# Designing a nanobody against a DUF968 domain-containing protein

The target, a DUF968 domain-containing protein or one domain of it: MRSPKRLAEIRKLPCIRCGYPHSQAAHSNFSEHGKGKGIKADDKYTIPLCHSCHQWFDQYRGMGLVESKEWFDKMLEKTERMLNLKDGEVF

The starting binder, a nanobody (VHH): QVQLQESGGGLVQAGGSLRLSCKASGISADFSLMTWYRQAPGKERELVALIFGVDFALTVDSVKGRFTISRDNVQNTVYLEMNNLKPEDTAVYYCNADTFGSIPEYWGQGTQVTVSS

Backbone model:
């Protein structure tokens, strides 16, 4: 799935890792979310990360796969919390 | 050890106001996602408001314009100002906190808000 609207909303959120007010839309690194060789995961599996935290996350794949997935899943849950309130409140 | 302590609940007549507080220790409120939830008897717990980062704050539609979330970095406290209260706002209100980038989250014990008609 691709959703330019979701990616734009993600970029408006503070970094979920450090709180810095400028974020990139960071995709999941996991195949169960649609990640493949040269293919980004589905846009619904994105979290807000600043540039430096995004680099940290992409380099994290040299660590345990289970730990990286657990971390991403928790950050995704926090992200969904913010997006659900924003969708219901802002418009 | 992280601790969250809610206060400011009570009994109020419809149309009234209350200010809830969530005082944090062992965690910095301004470096956390701080969320107010509420749970009425026999219902699922629901999100009410959150504050994240410097000044990123949101409220759910059902309380928009009536509730305001804010924080005081000096007191390490998050507030929920509740105005024009309605009987449907009756619930136990819970404060929740996550640190940035962490998996664990923390809960207060809750504070009862009762709005009589």
């Amino acid at each position: 799935m691709r959703s330019p609207k979701r990616l734009a909303e993600i970029r408006k959120l503070p970094c979920i890792r450090c709180g810095y007010p400028h974020s990139q839309a960071a995709h999941s690194n996991f195949s169960e979310h649609g990640k493949g060789k040269g293919i980004k995961a589905d846009d619904k599996y994105t979290i807000p990360l600043c540039h430096s935290c995004h680099q940290w996350f992409d380099q994290y794949r040299g660590m345990g796969l289970v730990e990286s997935k657990e971390w991403f899943d928790k950050m995704l849950e926090k992200t969904e919390r913010m997006l659900n309130l924003k969708d219901g409140e802002v418009f | 050890q992280v601790q969250l302590q809610e206060s400011g609940g009570g009994l109020v007549q419809a149309g009234g106001s209350l200010r809830l507080s969530c005082k944090a220790s062992g965690i910095s409120a301004d470096f956390s996602l701080m969320t107010w939830y509420r749970q009425a008897p026999g219902k699922e717990r629901e999100l009410v408001a959150l504050i994240f980062g410097v000044d990123f704050a949101l409220t759910v539609d059902s309380v928009k314009g009536r509730f305001t979330i804010s924080r005081d970095n000096v007191q390490n406290t998050v507030y929920l100002e509740m105005n024009n209260l309605k009987p449907e706002d009756t619930a136990v209100y819970y404060c929740n906190a996550d640190t940035f980038g962490s998996i664990p989250e923390y809960w207060g014990q809750g504070t009862q808000v009762t709005v009589s008609s």

The target site combines a loop, L13 to G19, with a helical surface bearing positive K74, K78 and R81 alongside hydrophobic W71, M82 and L85. The binder's CDR2 and CDR3 loops reach both parts, while CDR1 and the framework meet the helical surface. Numbering is sequential along each chain.

All structures and binding effects here are predicted by computation, not measured. Each round alters the current lead, the best design so far.

## Round 1: T35E/G101Y

Binder T35 hydrogen-bonds to target R81, and the G101 backbone to target I16, R17 and W71. What does T35E/G101Y do?

It is expected to reduce affinity sharply, and no reliable complex emerges. Tyrosine may fit poorly where glycine lies close to the target, though T35E could also contribute.

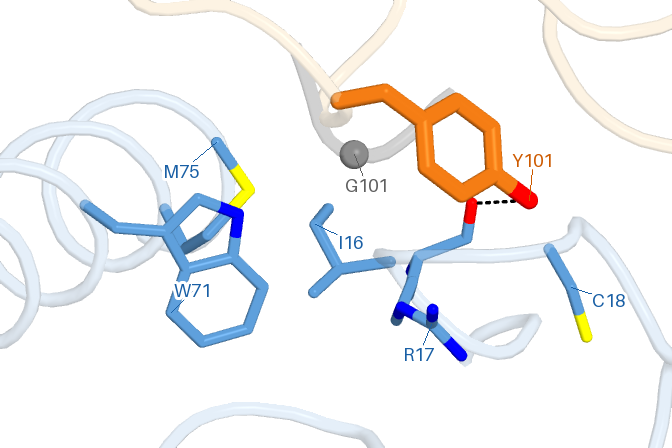
G101Y near target I16, R17 and W71, with the old residue gray, the new one orange and target residues blue. Throughout, dashed lines are the polar contacts of just the one model drawn; the text follows the consensus of the predictions, so the two can differ.

## Round 2: L50F/D98K

Binder L50 rests against target R81, M82 and L85, while D98 touches target K78 and forms a salt bridge with R81. How does L50F/D98K fare?

A large reduction in affinity is expected, with the binder's placement uncertain. Lysine may be repelled by the positive surface, and phenylalanine may crowd it.

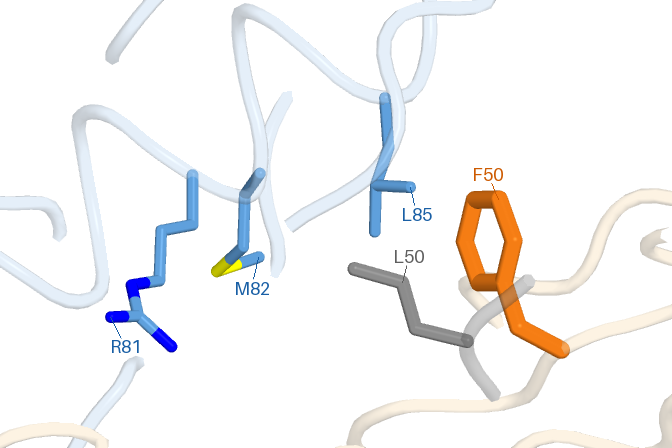
L50F beside target R81, M82 and L85.

## Round 3: T59K/I103H

Binder T59 only grazes target L85, whereas I103 nestles against target E70, W71 and K74. What follows from T59K/I103H?

The pair is expected to reduce affinity greatly and yields no dependable structure. Polar histidine may be a poor substitute for isoleucine against the target's tryptophan.

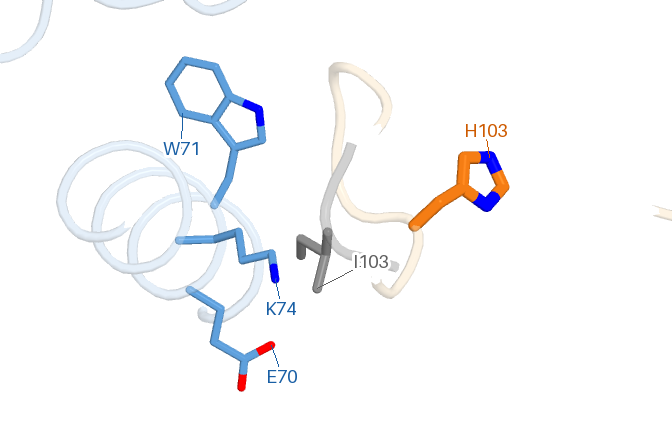
I103H beside target E70, W71 and K74.

## Round 4: L50E/D98G

Binder L50 and D98 both meet target R81, through packing and charge respectively. What happens with L50E/D98G?

Expected affinity falls steeply, and the binding arrangement is unresolved. Placing a charge beside target M82 and L85 may be costly, and glycine may loosen CDR3.

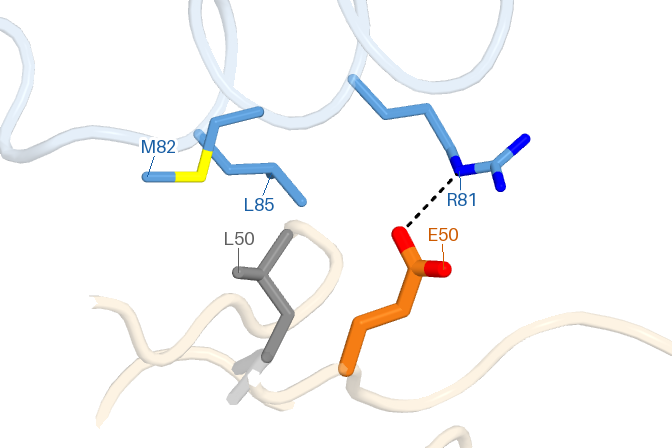
L50E with target R81, M82 and L85.

## Round 5: D98K/T99Y

Binder D98 pairs with target R81, and the T99 backbone hydrogen-bonds to target K78. What is the effect of D98K/T99Y?

It is expected to reduce affinity severely, leaving no trustworthy pose. Charge repulsion would fit both D98K variants, although neither tests that substitution alone.

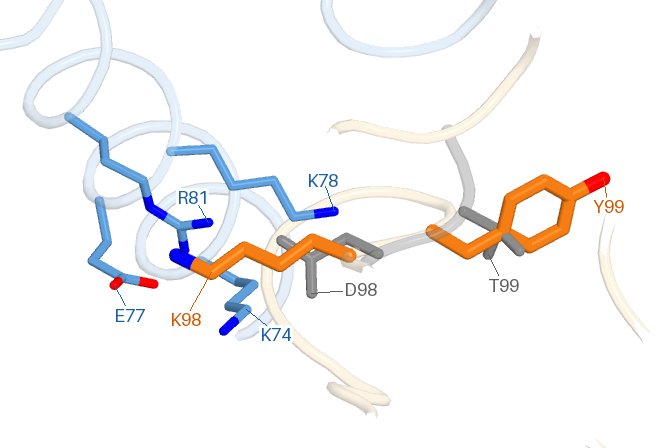
D98K/T99Y laid onto the earlier design's pose, near target K74, E77, K78 and R81.

## Round 6: L50V/D98Y

Binder L50 spans target R81, M82 and L85, and D98 meets target K78 and R81. How does L50V/D98Y compare?

This combination is expected to reduce affinity. The shorter V50 reaches only target L85, and Y98 lies against target M75 and K78. Binder E105 gains a salt bridge to target K78, but CDR3 loses backbone hydrogen bonds to target I16 and K78, suggesting that the ring displaces the loop.

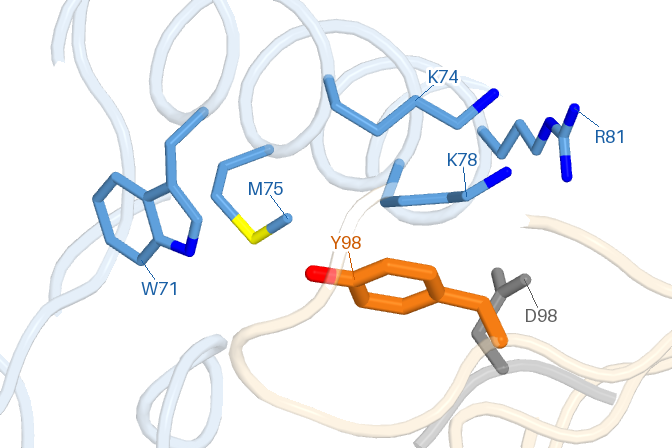
D98Y among target W71, K74, M75, K78 and R81.

## Round 7: F52Y/G101Y

Binder F52 covers target P14, C15, I16 and M82, while G101 hydrogen-bonds to target I16, R17 and W71. What comes of F52Y/G101Y?

Reduced affinity is expected. Y52 adds hydrogen bonds to the target backbone at C15 and I16. Y101 leans on target R17 and C18 but loses the I16 and W71 bonds, and binder S102 releases target K78. The disturbance to CDR3 probably outweighs any gain.

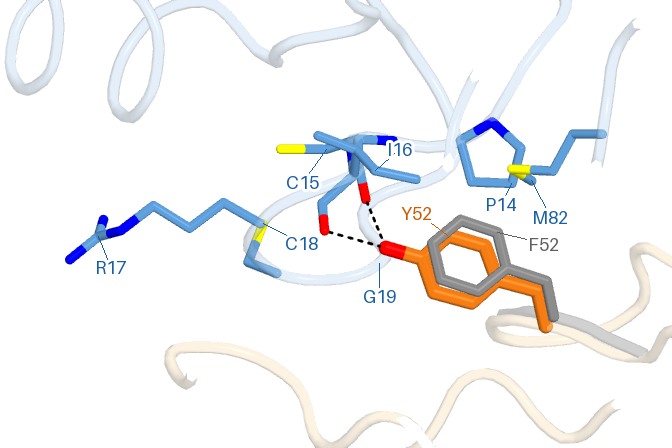
F52Y beside target P14 to G19 and M82.

## Round 8: L50E/F56M

Binder L50 contacts target R81, M82 and L85, and F56 contacts target L13, P14 and M82. Where does L50E/F56M lead?

It is expected to reduce affinity. E50 forms a salt bridge with target R81, and both new residues touch target L85, but neither reaches M82, and M56 leaves the target loop. Lost hydrophobic packing may cost more than the new contacts return.

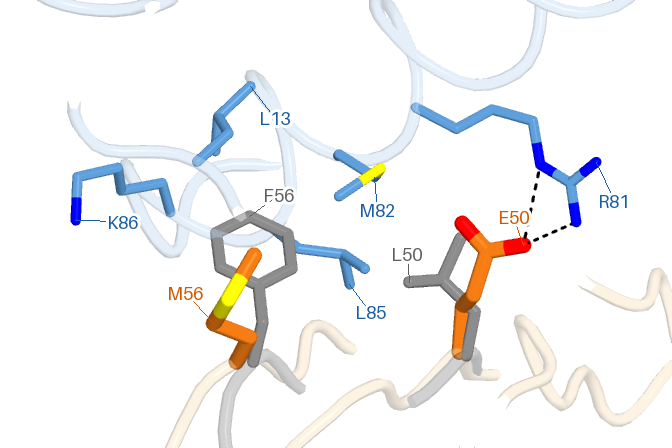
L50E/F56M near target L13, R81, M82 and L85, with the old binder laid onto the new pose.

## Round 9: F52Y/E105D

Binder F52 sits against the target loop and M82, and E105 forms a salt bridge with target K74. What does F52Y/E105D bring?

It is expected to enhance affinity, and this variant becomes the current lead. Y52 keeps the ring contacts, reaches target G19 and hydrogen-bonds to the C15 and I16 backbone. Binder D105 retains the salt bridge. The added hydroxyl plausibly helps anchor the loop, though the shorter acid may share the credit.

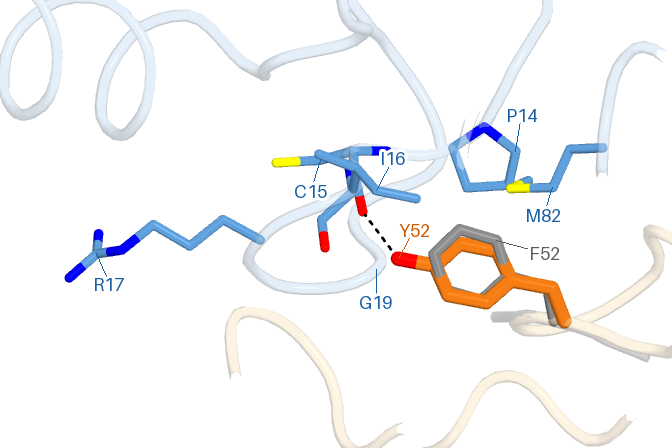
F52Y with target P14, C15, I16, G19 and M82.

## Round 10: L58K/D98E

In the current lead, L58 touches target N84, and D98 bridges target K74 and R81. How does L58K/D98E perform?

It is expected to leave affinity about unchanged and is not kept. K58 hydrogen-bonds to the target backbone at M82 and L83, while E98 keeps the bridges but approaches negative target E77. Binder T35 and D105 lose their links to target R81 and K74, so gains and losses may cancel.

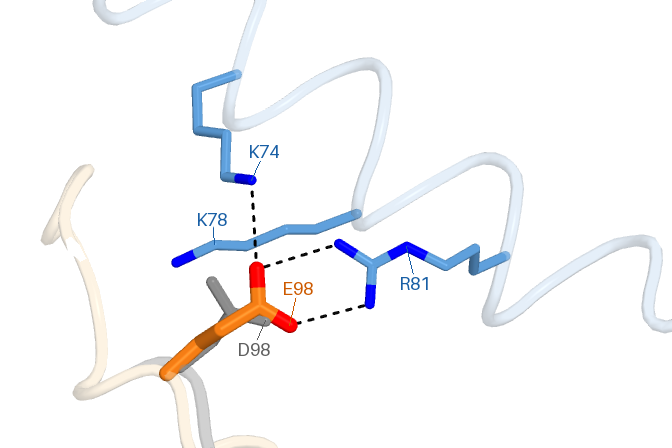
D98E beside target K74, K78 and R81.

## Round 11: D98E/F100N

Binder D98 faces the target's positive patch, and F100 lies over target C18 and G19. What results from D98E/F100N?

The substitutions are expected to reduce affinity substantially. E98 keeps the salt bridges and N100 hydrogen-bonds to target R17 and W71, but the binder shifts. Its T35 and L50 lose target R81, and its G101 loses the bond to target R17, which may explain the drop.

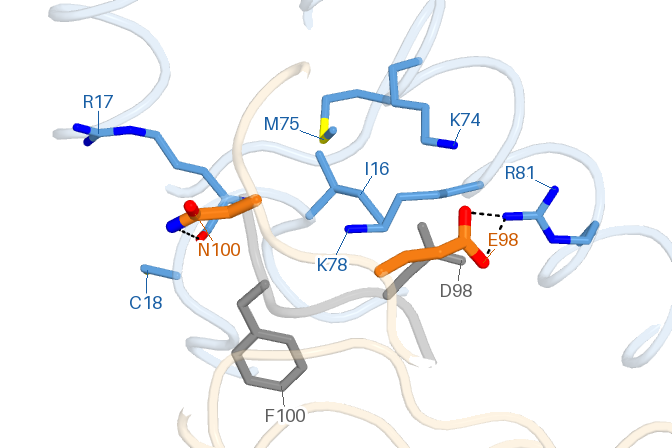
D98E/F100N near target I16, R17, C18, K74, K78 and R81.

## Round 12: L33F/Y52F

Binder L33 touches target K78 and R81, and Y52 hydrogen-bonds to the target loop. What happens with L33F/Y52F?

A large reduction in affinity is expected. F33 additionally reaches target M82, but F52 has no hydroxyl to bond with the loop, and binder T35 loses its bond to target R81. Both the missing hydroxyl and the bulk at position 33 may matter.

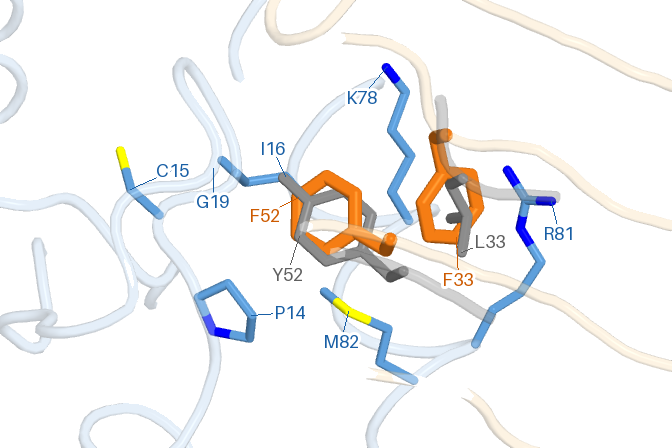
L33F/Y52F with target C15, I16, K78, R81 and M82.

## Round 13: L58I/I103L

Binder L58 meets target N84, and I103 meets target E70, W71 and K74. What does exchanging isomers in L58I/I103L do?

It is expected to reduce affinity sharply, and the complex cannot be modelled with confidence. Side-chain branching may matter, but no contacts are available to explain the result.

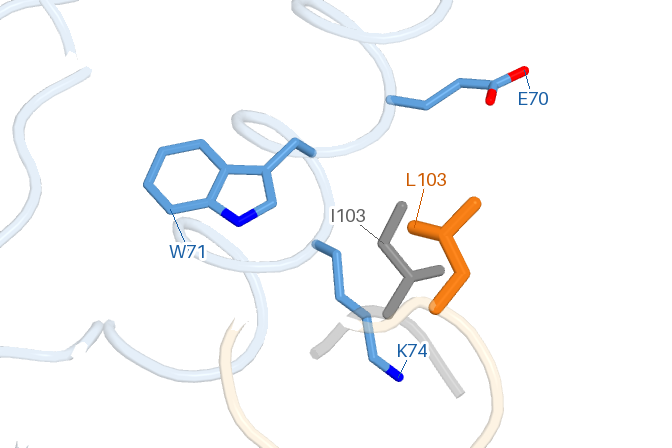
I103L against target E70, W71 and K74.

## Round 14: I103M/D105N

Binder I103 and D105 share target K74, one through packing and the other through a salt bridge. How does I103M/D105N fare?

Expected affinity is greatly reduced, with no convincing bound structure. Flexible methionine may fit less snugly, and neutral asparagine cannot form the bridge.

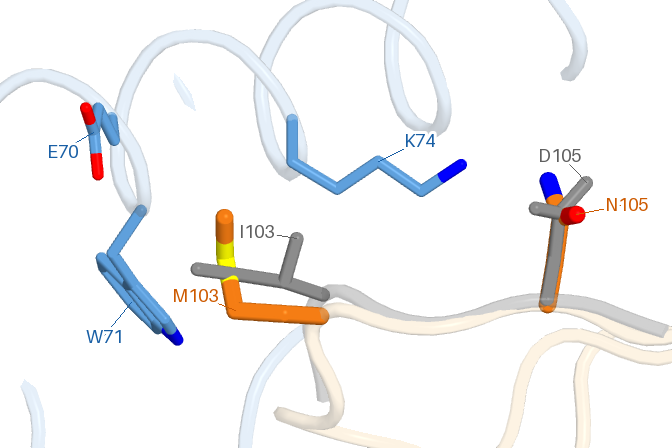
I103M/D105N near target E70, W71 and K74.

## Round 15: N96D/I103K

Binder N96 just brushes target R81, while I103 rests on the patch around target W71. What follows from N96D/I103K?

This pair is expected to reduce affinity heavily, and its placement is unreliable. Lysine may clash in charge with target K74. Every I103 variant fares similarly, suggesting a need for isoleucine's shape, although each carries a second substitution.

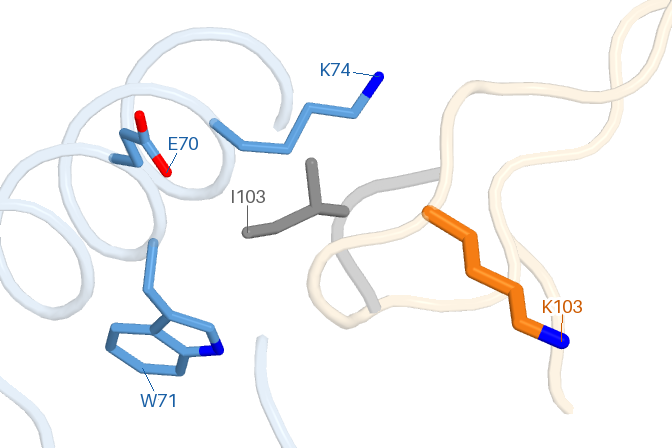
I103K laid onto the earlier design's pose, beside target E70, W71 and K74.

## Round 16: L58N/D98S

Binder L58 contacts target N84, and D98 touches target K78 while bridging K74 and R81. What is the effect of L58N/D98S?

Enhanced affinity is expected, and both substitutions join the current lead. N58 touches target L85 and hydrogen-bonds to its backbone, while S98 hydrogen-bonds to target K78. Target R81 gains a hydrogen bond from binder N96 and a salt bridge from binder D105, though the latter nears target E77. Small, polar serine may let its neighbours take over the aspartate's role.

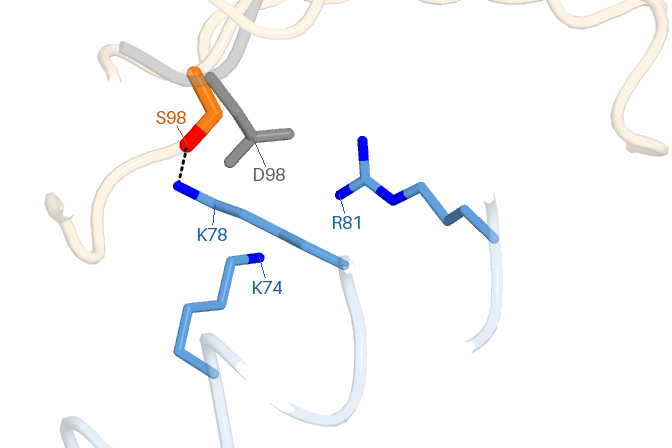
D98S among target K74, K78 and R81.

## Round 17: D30R/F100N

Binder D30 has no lasting target contact, and F100 covers target C18 and G19. What comes of D30R/F100N?

It is expected to enhance affinity and is carried forward. N100 touches target C18 and hydrogen-bonds to its backbone, and binder Y52 gains a bond to the target G19 backbone. R30 finds no stable partner, so contacts cannot explain any contribution it makes. The contrast with round 11 suggests that F100N depends on the surrounding sequence.

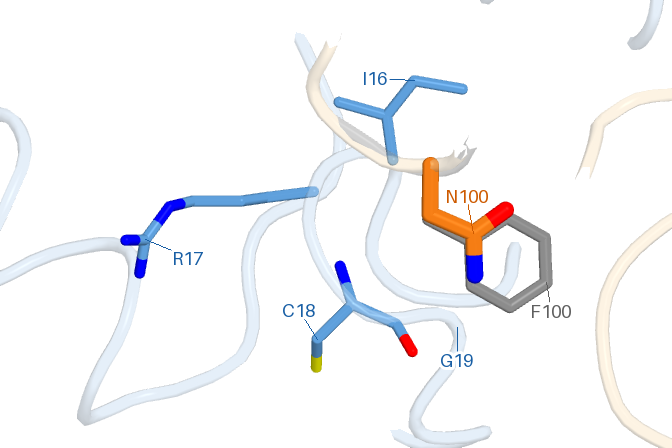
F100N beside target I16, R17, C18 and G19.

## What this target wants from a binder

The best design carries D30R/F52Y/L58N/D98S/F100N/E105D, which together are expected to enhance affinity greatly over the start.

Its sequence: QVQLQESGGGLVQAGGSLRLSCKASGISARFSLMTWYRQAPGKERELVALIYGVDFANTVDSVKGRFTISRDNVQNTVYLEMNNLKPEDTAVYYCNASTNGSIPDYWGQGTQVTVSS

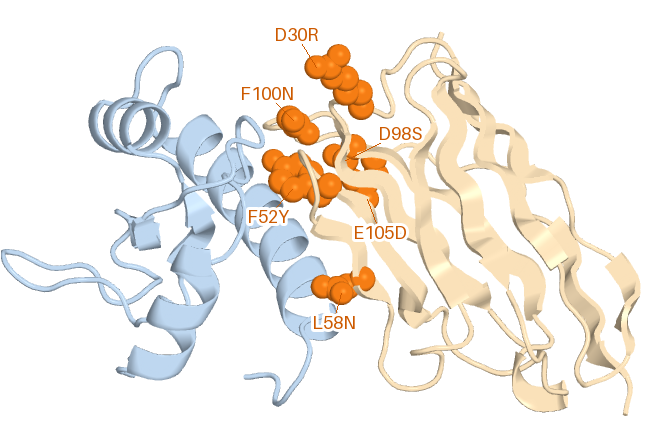
The whole final complex, with the target pale blue, the binder pale orange and side chains that differ from the start as orange spheres.

At the target loop, the predictions favor aromatic packing combined with hydrogen bonds to the backbone. Binder Y52 supplies both, F56 adds a ring, and G101 allows a close backbone approach. Binder N100 suits the final sequence, though not every setting.

On the helical surface, they favor binder L33 against target K78 and R81, binder L50 against target M82 and L85, and binder I103 against target W71. The target's positive residues suit a compact polar network of binder T35, Y37, N96 and S98, with an acid at 105. Binder position 58 can be polar.

The predictions argue against bulk at binder positions 33 and 101, lysine or tyrosine at 98, and replacing L50 or I103, even with similar residues. Because the substitutions come in pairs, each single-position preference remains an inference.